Target, a STAS/SEC14 domain-containing protein from Flavobacteriaceae: MPLKLKHTLNRDYLKVEILGERTAGMEVAESKAIWKEISELVNRKQKTRVLALMKVQGRLPINSAFQIAESAKNLGWSQNYKLAVVAGSEAVLMNIRLSEMIMTNLGYEMKLFGSARMARKWLLSD

Starting antibody Fv: VH: QVQLVQSGAEVKKPGSSVKVSCKASGGSFDDYRISWVRQAPGQGLEWMGGIMLEFGITNYAQKFQGRVTITADESSAYMELSSLRSEDTAVYYCATIPGDDTHFPFPYWGQGTLVTVSS VL: DIQMTQSPSTLSASVGDRVTITCRASQNIFKYLAWYQQKPGKAPNLLIYKASTLQTGVPSRFSGSGSGTEFTLTISSLQPDDLATYYCQQILFMYTFGQGTKVEVK

Structure prediction before any mutation:
Amino acid sequence: MPLKLKHTLNRDYLKVEILGERTAGMEVAESKAIWKEISELVNRKQKTRVLALMKVQGRLPINSAFQIAESAKNLGWSQNYKLAVVAGSEAVLMNIRLSEMIMTNLGYEMKLFGSARMARKWLLSD
Amino acid sequence: QVQLVQSGAEVKKPGSSVKVSCKASGGSFDDYRISWVRQAPGQGLEWMGGIMLEFGITNYAQKFQGRVTITADESSAYMELSSLRSEDTAVYYCATIPGDDTHFPFPYWGQGTLVTVSS
Amino acid sequence: DIQMTQSPSTLSASVGDRVTITCRASQNIFKYLAWYQQKPGKAPNLLIYKASTLQTGVPSRFSGSGSGTEFTLTISSLQPDDLATYYCQQILFMYTFGQGTKVEVK
């Protein structure tokens, strides 16, 4: 199954859920499409805080993580957005841990969590 | 401060299964990630797998895929290793990380559970 | 899997000596490296994470350095309490450990 996006609008933030299994050889294209869709939702719903729950199966190659992160500006992702990413599993955490480092080094506000409760607490803090 | 208390030592016959428990205290259990690590006598440490407690989703090291099952309830995690062999004789540790610490490997460890596999 | 190789396997040193242990990864792990101390009969104790960040409560004589594939744990002045086996661990993917380095009194 390709990646799927679900969303729920909260008063204080946009909640998104990313599900499915990465298609080998399409990891960058699939990820860019999802994050472009999320960026468009952020703009339409006028929310700058995003809680993203990731339950995506399949490995994210290191080179792909760099390519996706470097595309953030072109996908419409602003450095003024605050992103909390909740890994649904240890495998997800392993696959996207590097992405957190890359995005932070590029000046984006992003943090990875293994708990939705802790992610919301951080996301809503100033 | 999280404390992890594991079940007692076990002696098992080859071909059987063992289930080791790990009880957490000192925080909200659902906010933690639990991993299992073993150490054969005189050997190094070996990650077996883990569970993200909030979602109940497990992941296993390739070496143990098909033989290990990790589960959890409200206060405890469990590791079951099946089709035991003599080379599975080891101390089995649970280890945990708070859910907001994705850069820490394993700051909190249980005391270990010795599992001996012999005829 | 990412292989982690420590050297030396055993190290003899006197109290007060500077002790250096190295850890090599089979591929780039950036700074996703931790160090543990383990005493006989005890669980491992986290010393350092992110290659160089000291865990709370760890004495300042412990330090870590390196990135990419080569990493070093240093004890600036060995104390009797530091006699133990030390393990490195990569945490980029699948959490593999080095084989350990035993530090003994000369």
């Amino acid at each position: 199954m390709p990646l799927k996006l679900k969303h729920t609008l909260n008063r204080d933030y946009l909640k998104v859920e990313i599900l499915g299994e990465r298609t080998a050889g399409m990891e960058v294209a699939e990820s860019k499409a999802i994050w472009k869709e999320i960026s468009e939702l952020v703009n339409r719903k006028q929310k700058t805080r995003v809680l993203a729950l990731m339950k995506v199966q399949g490995r994210l190659p290191i080179n792909s993580a760099f390519q996706i992160a470097e595309s953030a500006k072109n996908l419409g992702w602003s450095q003024n957005y605050k992103l909390a990413v909740v890994a649904g599993s240890e495998a997800v955490l392993m696959n996207i841990r590097l992405s957190e480092m890359i995005m932070t080094n590029l000046g984006y506000e992003m943090k990875l969590f293994g708990s939705a409760r802790m992610a919301r607490k951080w996301l809503l803090s100033d | 401060q999280v404390q992890l208390v594991q079940s007692g030592a076990e002696v098992k016959k080859p071909g059987s299964s063992v289930k080791v428990s790990c009880k957490a205290s000192g925080g909200s259990f659902d906010d933690y990630r639990i991993s299992w690590v073993r150490q054969a006598p005189g050997q190094g440490l070996e990650w077996m797998g883990g569970i993200m407690l909030e979602f109940g989703i497990t992941n296993y090291a390739q070496k143990f895929q098909g033989r290990v099952t990790i589960t959890a309830d409200e206060s405890s995690a469990y590791m079951e290793l099946s089709s035991l062999r003599s080379e599975d004789t080891a101390v089995y540790y649970c280890a945990t990380i708070p859910g907001d610490d994705t850069h820490f490997p394993f700051p909190y460890w249980g005391q270990g559970t010795l599992v001996t596999v012999s005829s | 899997d990412i292989q982690m190789t420590q050297s030396p396997s055993t190290l003899s040193a006197s109290v007060g000596d500077r002790v250096t242990i190295t850890c090599r990864a089979s591929q780039n792990i950036f700074k996703y490296l931790a160090w543990y101390q383990q005493k006989p009969g005890k669980a491992p104790n986290l010393l350092i994470y992110k290659a160089s960040t000291l865990q709370t409560g760890v004495p300042s004589r412990f330090s870590g350095s390196g990135s990419g594939t080569e990493f070093t744990l240093t004890i600036s002045s060995l104390q009797p309490d530091d006699l133990a086996t030390y393990y490195c661990q990569q945490i980029l993917f699948m959490y593999t450990f080095g084989q350990g380095t035993k530090v003994e009194v000369k």

The site combines a helical stretch from Glu90 to Met101, strands carrying Leu53, Val86 and Leu112, and a loop and helix running from Gly114 to Met118. Target residues have no prefix here, while H: and L: mark the antibody's heavy and light chains, each numbered sequentially. All structures and binding changes are computed, and no experiment has checked them. Each design is compared with the parent, the best design so far.

## Design 1: H:Thr102

We begin with tyrosine in place of H:Thr102, a CDR-H3 residue that rests against Leu93, Leu112 and Phe113 and hydrogen-bonds to Arg97 and the Leu112 backbone. Predicted affinity falls sharply.

The tyrosine touches only Glu100, and contacts elsewhere on the heavy chain disappear. The ring is probably too bulky for this spot and displaces the loop.

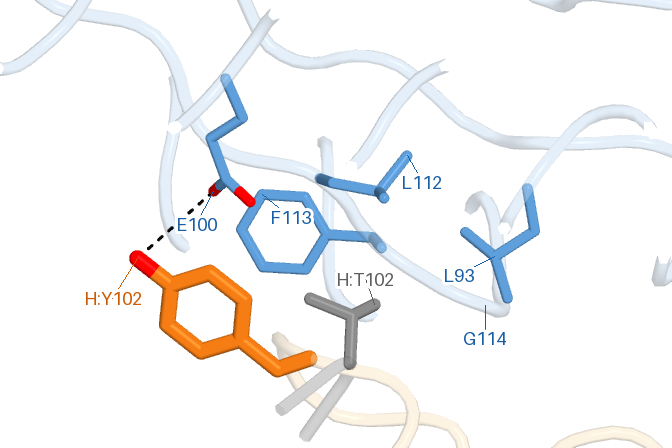
Tyrosine in place of H:Thr102 near Leu93, Glu100 and Leu112, with the old side chain gray, the new one orange and the target blue. The close-ups each come from a single predicted structure, whose polar contacts are dashed; the text goes by what most predictions agree on, which may be fewer bonds.

## Design 2: H:Ser28

This design has isoleucine in place of H:Ser28, which only grazes Arg117 from CDR-H1. Once the swap is in the sequence, affinity is expected to be higher.

Isoleucine settles against Arg117. Arginine has a hydrocarbon stem beneath its charged tip, and a larger nonpolar neighbor can plausibly cover it better. This design becomes the parent.

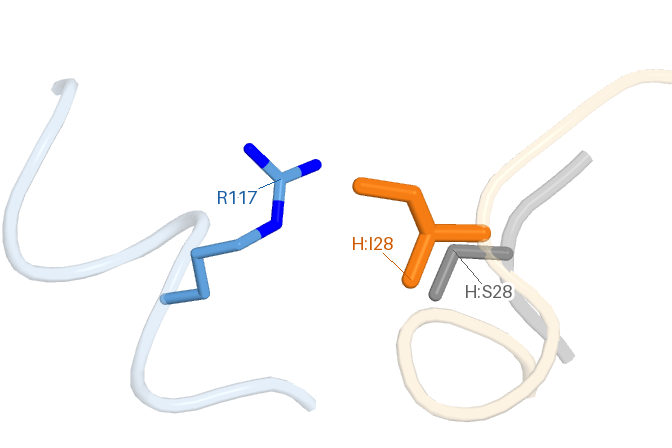
Isoleucine in place of H:Ser28, beside Arg117.

## Design 3: L:Leu92

Next is phenylalanine in place of L:Leu92, a CDR-L3 residue in faint contact with Ile62, Met94, Arg97 and Leu98. The variant is a worse predicted binder than the parent.

The ring reaches Ile62, but L:Phe30 loses Phe66, L:Tyr32 loses Met101 and L:Tyr95 no longer leans on Glu90. In this parent, fitting the ring seems to cost its neighbors too much.

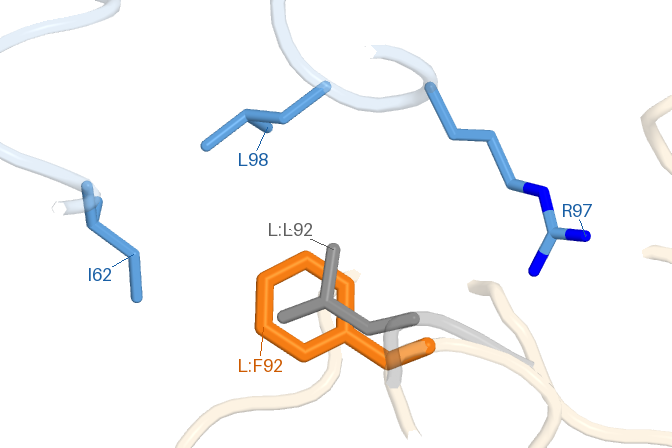
Phenylalanine in place of L:Leu92, with Ile62, Arg97 and Leu98.

## Design 4: H:Pro107

Here we put alanine in place of H:Pro107, a CDR-H3 residue with no lasting target contact. The computed verdict is an equivalent binder.

Alanine makes no steady contact either, and the loop apparently manages without proline's rigidity. The parent stays.

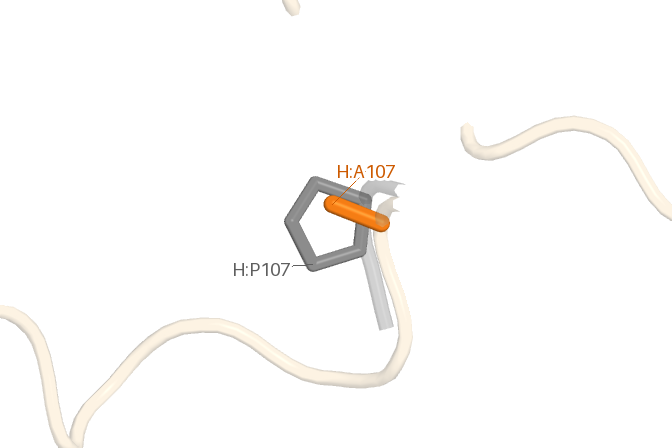
Alanine in place of H:Pro107, with no target residue close enough to draw.

## Design 5: H:Met52

The swap is leucine in place of H:Met52, which lies against Ser89 and Gly114 from CDR-H2. In this variant, the modelled interaction is weakened.

Leucine keeps Ser89 but trades Gly114 for Glu90. Both side chains are hydrophobic, so shape is the likely difference: slender, flexible methionine can reach where branched leucine cannot.

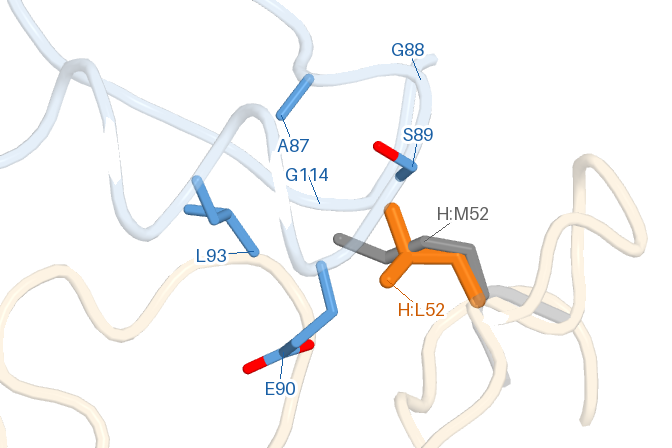
Leucine in place of H:Met52, among Ser89, Glu90 and Gly114.

## Design 6: L:Tyr95

Now comes tryptophan in place of L:Tyr95, a CDR-L3 residue that touches Met94 and both contacts and hydrogen-bonds to Glu90 and Arg97. Predicted affinity worsens.

Tryptophan retains only Met94, and H:Arg33 loses Leu93. The tyrosine hydroxyl can both donate and accept hydrogen bonds, which probably suits these oppositely charged partners better than a larger ring does.

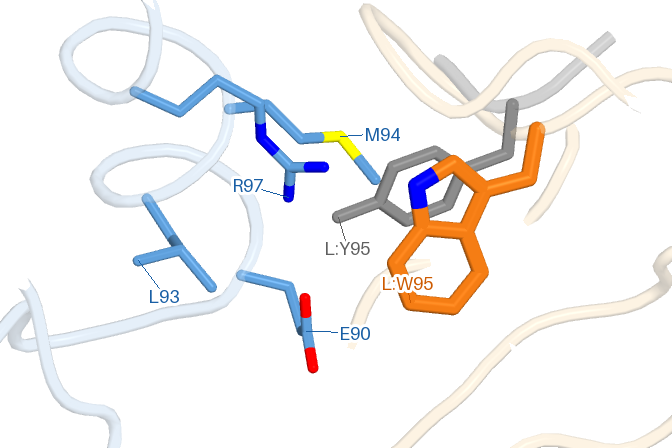
Tryptophan in place of L:Tyr95, with Glu90, Met94 and Arg97.

## Design 7: H:Met52 and L:Phe30

This design combines arginine in place of H:Met52 with asparagine in place of L:Phe30. The methionine meets Ser89 and Gly114, while the CDR-L1 phenylalanine covers Ile62, Phe66, Leu98 and Met101. With both swaps in, affinity is expected to be far lower.

The complex cannot be modelled reliably, so the new contacts are unknown. Crowding a charge into the methionine's space could hurt, as could uncovering a hydrophobic patch, and we cannot separate the two.

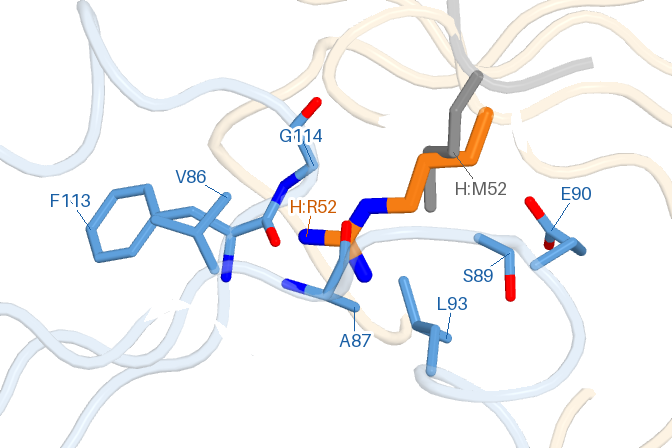
Arginine in place of H:Met52, laid onto the parent's pose near Ser89, Glu90 and Gly114.

## Design 8: H:Gly99

We try glutamine in place of H:Gly99, whose CDR-H3 backbone hydrogen-bonds to that of Gly114. The variant is predicted to bind less well than the parent.

Glutamine keeps that bond, touches Gly114 and Ser115, and adds a bond to the Ser115 backbone. However, H:Asp31 loses Ser115, which H:Glu54 picks up, and H:Ile28 loses Arg117. The polar side chain may compete with CDR-H1, so its new contacts come at a price.

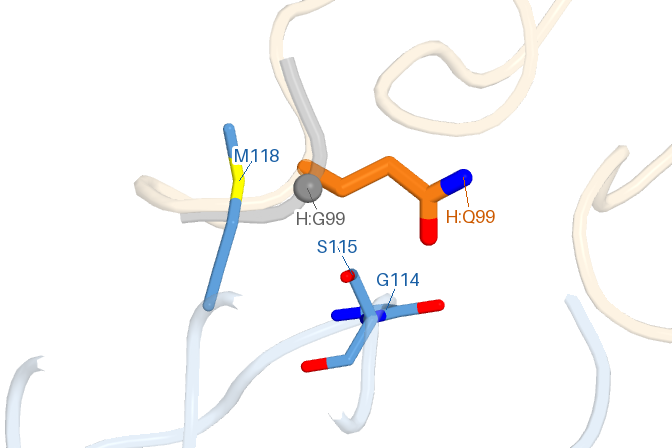
Glutamine in place of H:Gly99, with Gly114, Ser115 and Met118.

## Design 9: H:Asn59 and H:Gly99

Here arginine in place of H:Asn59 accompanies glutamine in place of H:Gly99. The CDR-H2 asparagine sits against Glu90 and Ala91 and hydrogen-bonds to their backbones, and the glycine bonds to Gly114. The computed verdict is a severely impaired binder.

No trustworthy pose emerges. Glutamine alone does less harm, so arginine probably adds to the damage, perhaps because it is too long to reproduce asparagine's close backbone bonds.

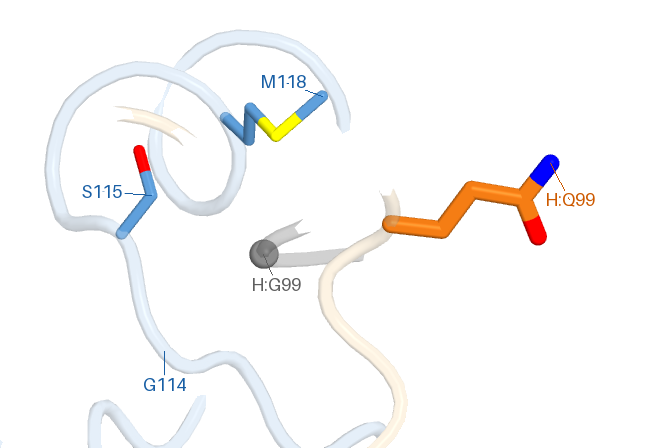
Glutamine in place of H:Gly99, laid onto the parent's pose near Gly114, Ser115 and Met118.

## Design 10: H:Phe55

The swap is tyrosine in place of H:Phe55, a CDR-H2 ring nestled among Leu53, Lys55, Val86 and Gly88. The interaction is predicted to weaken.

Tyrosine keeps Lys55 and Gly88 but loses Leu53 and Val86. These hydrophobic side chains offer a hydroxyl no partner, which likely pushes the ring away from them.

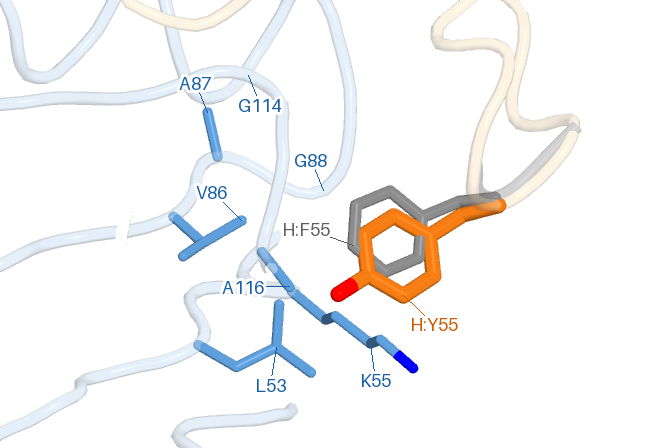
Tyrosine in place of H:Phe55, with Leu53, Lys55, Val86 and Gly88.

## Design 11: H:Thr102 and L:Met94

This design pairs glycine in place of H:Thr102 with phenylalanine in place of L:Met94. In the parent, the threonine touches Leu93 and Leu112 and bonds through its backbone to Arg97, while the CDR-L3 methionine meets the target's own Met94. Predicted affinity improves.

Glycine keeps the Arg97 bond and pairs backbone to backbone with Leu112, and the phenylalanine lies against Glu90. H:Arg33 gives up Leu93 and its Glu90 salt bridge for bonds to the Ala87 and Gly114 backbones. Glycine may let the loop approach more closely, consistent with tyrosine's poor showing there, but neither swap can be credited alone. Both pass into the new parent.

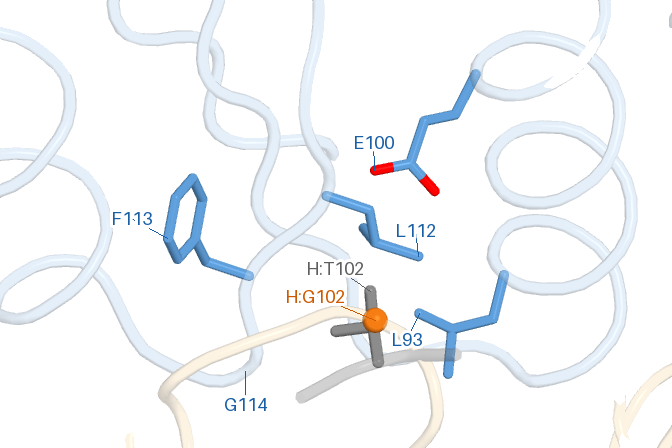
Glycine in place of H:Thr102, with Leu93, Leu112 and Phe113.

## Design 12: L:Leu92

We return to phenylalanine in place of L:Leu92. In the current parent, the leucine touches Met94 and its backbone bonds to Arg97. Once the ring is in, affinity is expected to be higher.

Phenylalanine preserves that bond and spreads across Met94, Arg97 and Leu98, while L:Phe94 gains Ala91. The same swap was unfavorable in design 3, so the changes from design 11 presumably let the ring sit differently. This design becomes the parent.

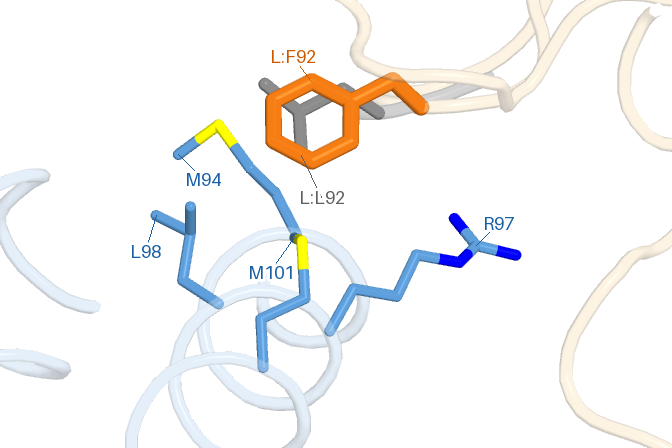
Phenylalanine in place of L:Leu92, with Met94, Arg97 and Leu98.

## Design 13: H:Gly99

Next is isoleucine in place of H:Gly99, which still bonds to the Gly114 backbone. The variant is about as good a predicted binder as the parent.

That bond disappears, isoleucine finds no stable contact, and H:Asp31 no longer rests against Arg117. The contacts do not explain why these losses cost so little. The parent is retained.

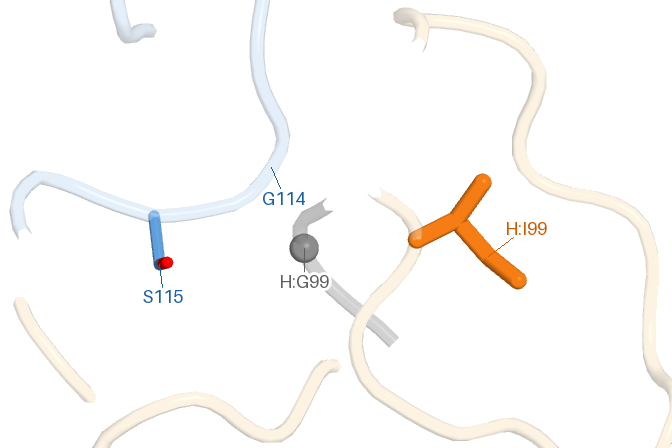
Isoleucine in place of H:Gly99, near Gly114 and Ser115.

## Design 14: L:Phe92

Here we put aspartate in place of L:Phe92, which covers Met94, Arg97 and Leu98 and bonds through its backbone to Arg97. The computed verdict is a greatly impaired binder.

Modelling yields no dependable arrangement. Although Arg97 offers an opposite charge, a short carboxylate probably cannot replace a ring between two hydrophobic residues.

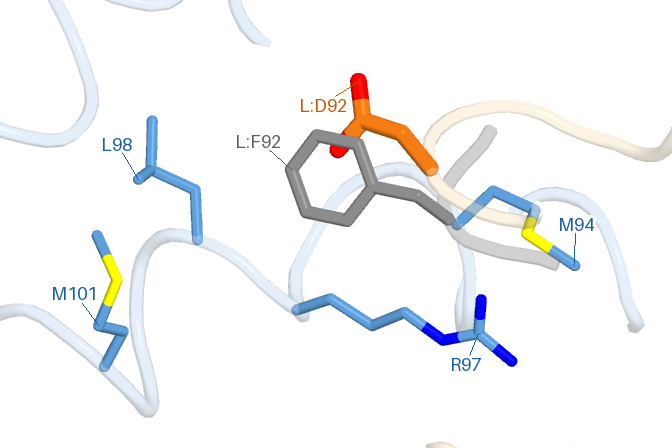
Aspartate in place of L:Phe92, with Met94, Arg97 and Leu98.

## What the target wants

The best overall is design 12, carrying H:Ile28, H:Gly102, L:Phe92 and L:Phe94. Its interface is modelled with confidence, and its predicted binding is far better than the start's.

Final sequence: VH: QVQLVQSGAEVKKPGSSVKVSCKASGGIFDDYRISWVRQAPGQGLEWMGGIMLEFGITNYAQKFQGRVTITADESSAYMELSSLRSEDTAVYYCATIPGDDGHFPFPYWGQGTLVTVSS VL: DIQMTQSPSTLSASVGDRVTITCRASQNIFKYLAWYQQKPGKAPNLLIYKASTLQTGVPSRFSGSGSGTEFTLTISSLQPDDLATYYCQQIFFFYTFGQGTKVEVK

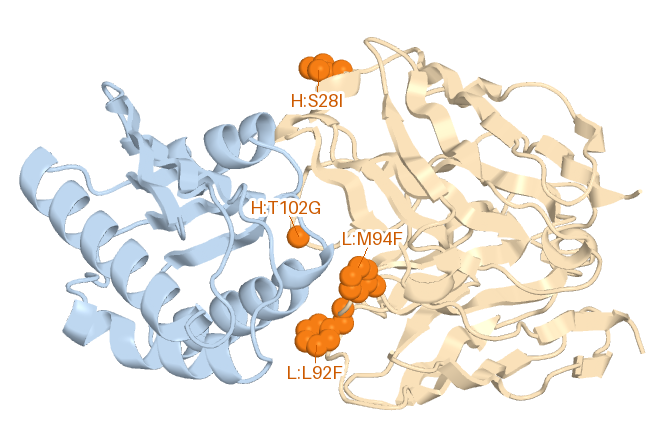
The final complex, with the target pale blue, the binder pale orange and side chains that differ from the start as orange spheres.

The predictions favor nonpolar cover at three places: H:Phe55 against Leu53 and Val86, H:Ile28 against Arg117, and L:Phe92 beside L:Phe30 along the Met94 to Met101 helix. They also favor flexible methionine at H:52 and a small residue at H:102, where glycine allows backbone pairing with Leu112. Glycine was tested only together with L:Phe94, and L:Phe92 helps only in a parent carrying both.

Polar contacts center on Glu90, held by L:Tyr95, H:Asn59 and, in the final model, a restored salt bridge from H:Arg33. Arg97 bonds to the binder's backbone, and Arg117 pairs with H:Asp31. Alanine at H:107 and isoleucine at H:99 appear tolerated, without gain.

The predictions argue against bulk at H:102, branching at H:52, a hydroxyl at H:55, glutamine at H:99, tryptophan at L:95 and a negative charge at L:92. Arginine at H:52 or H:59 and asparagine at L:30 are also suspect, though each was tried only alongside another swap.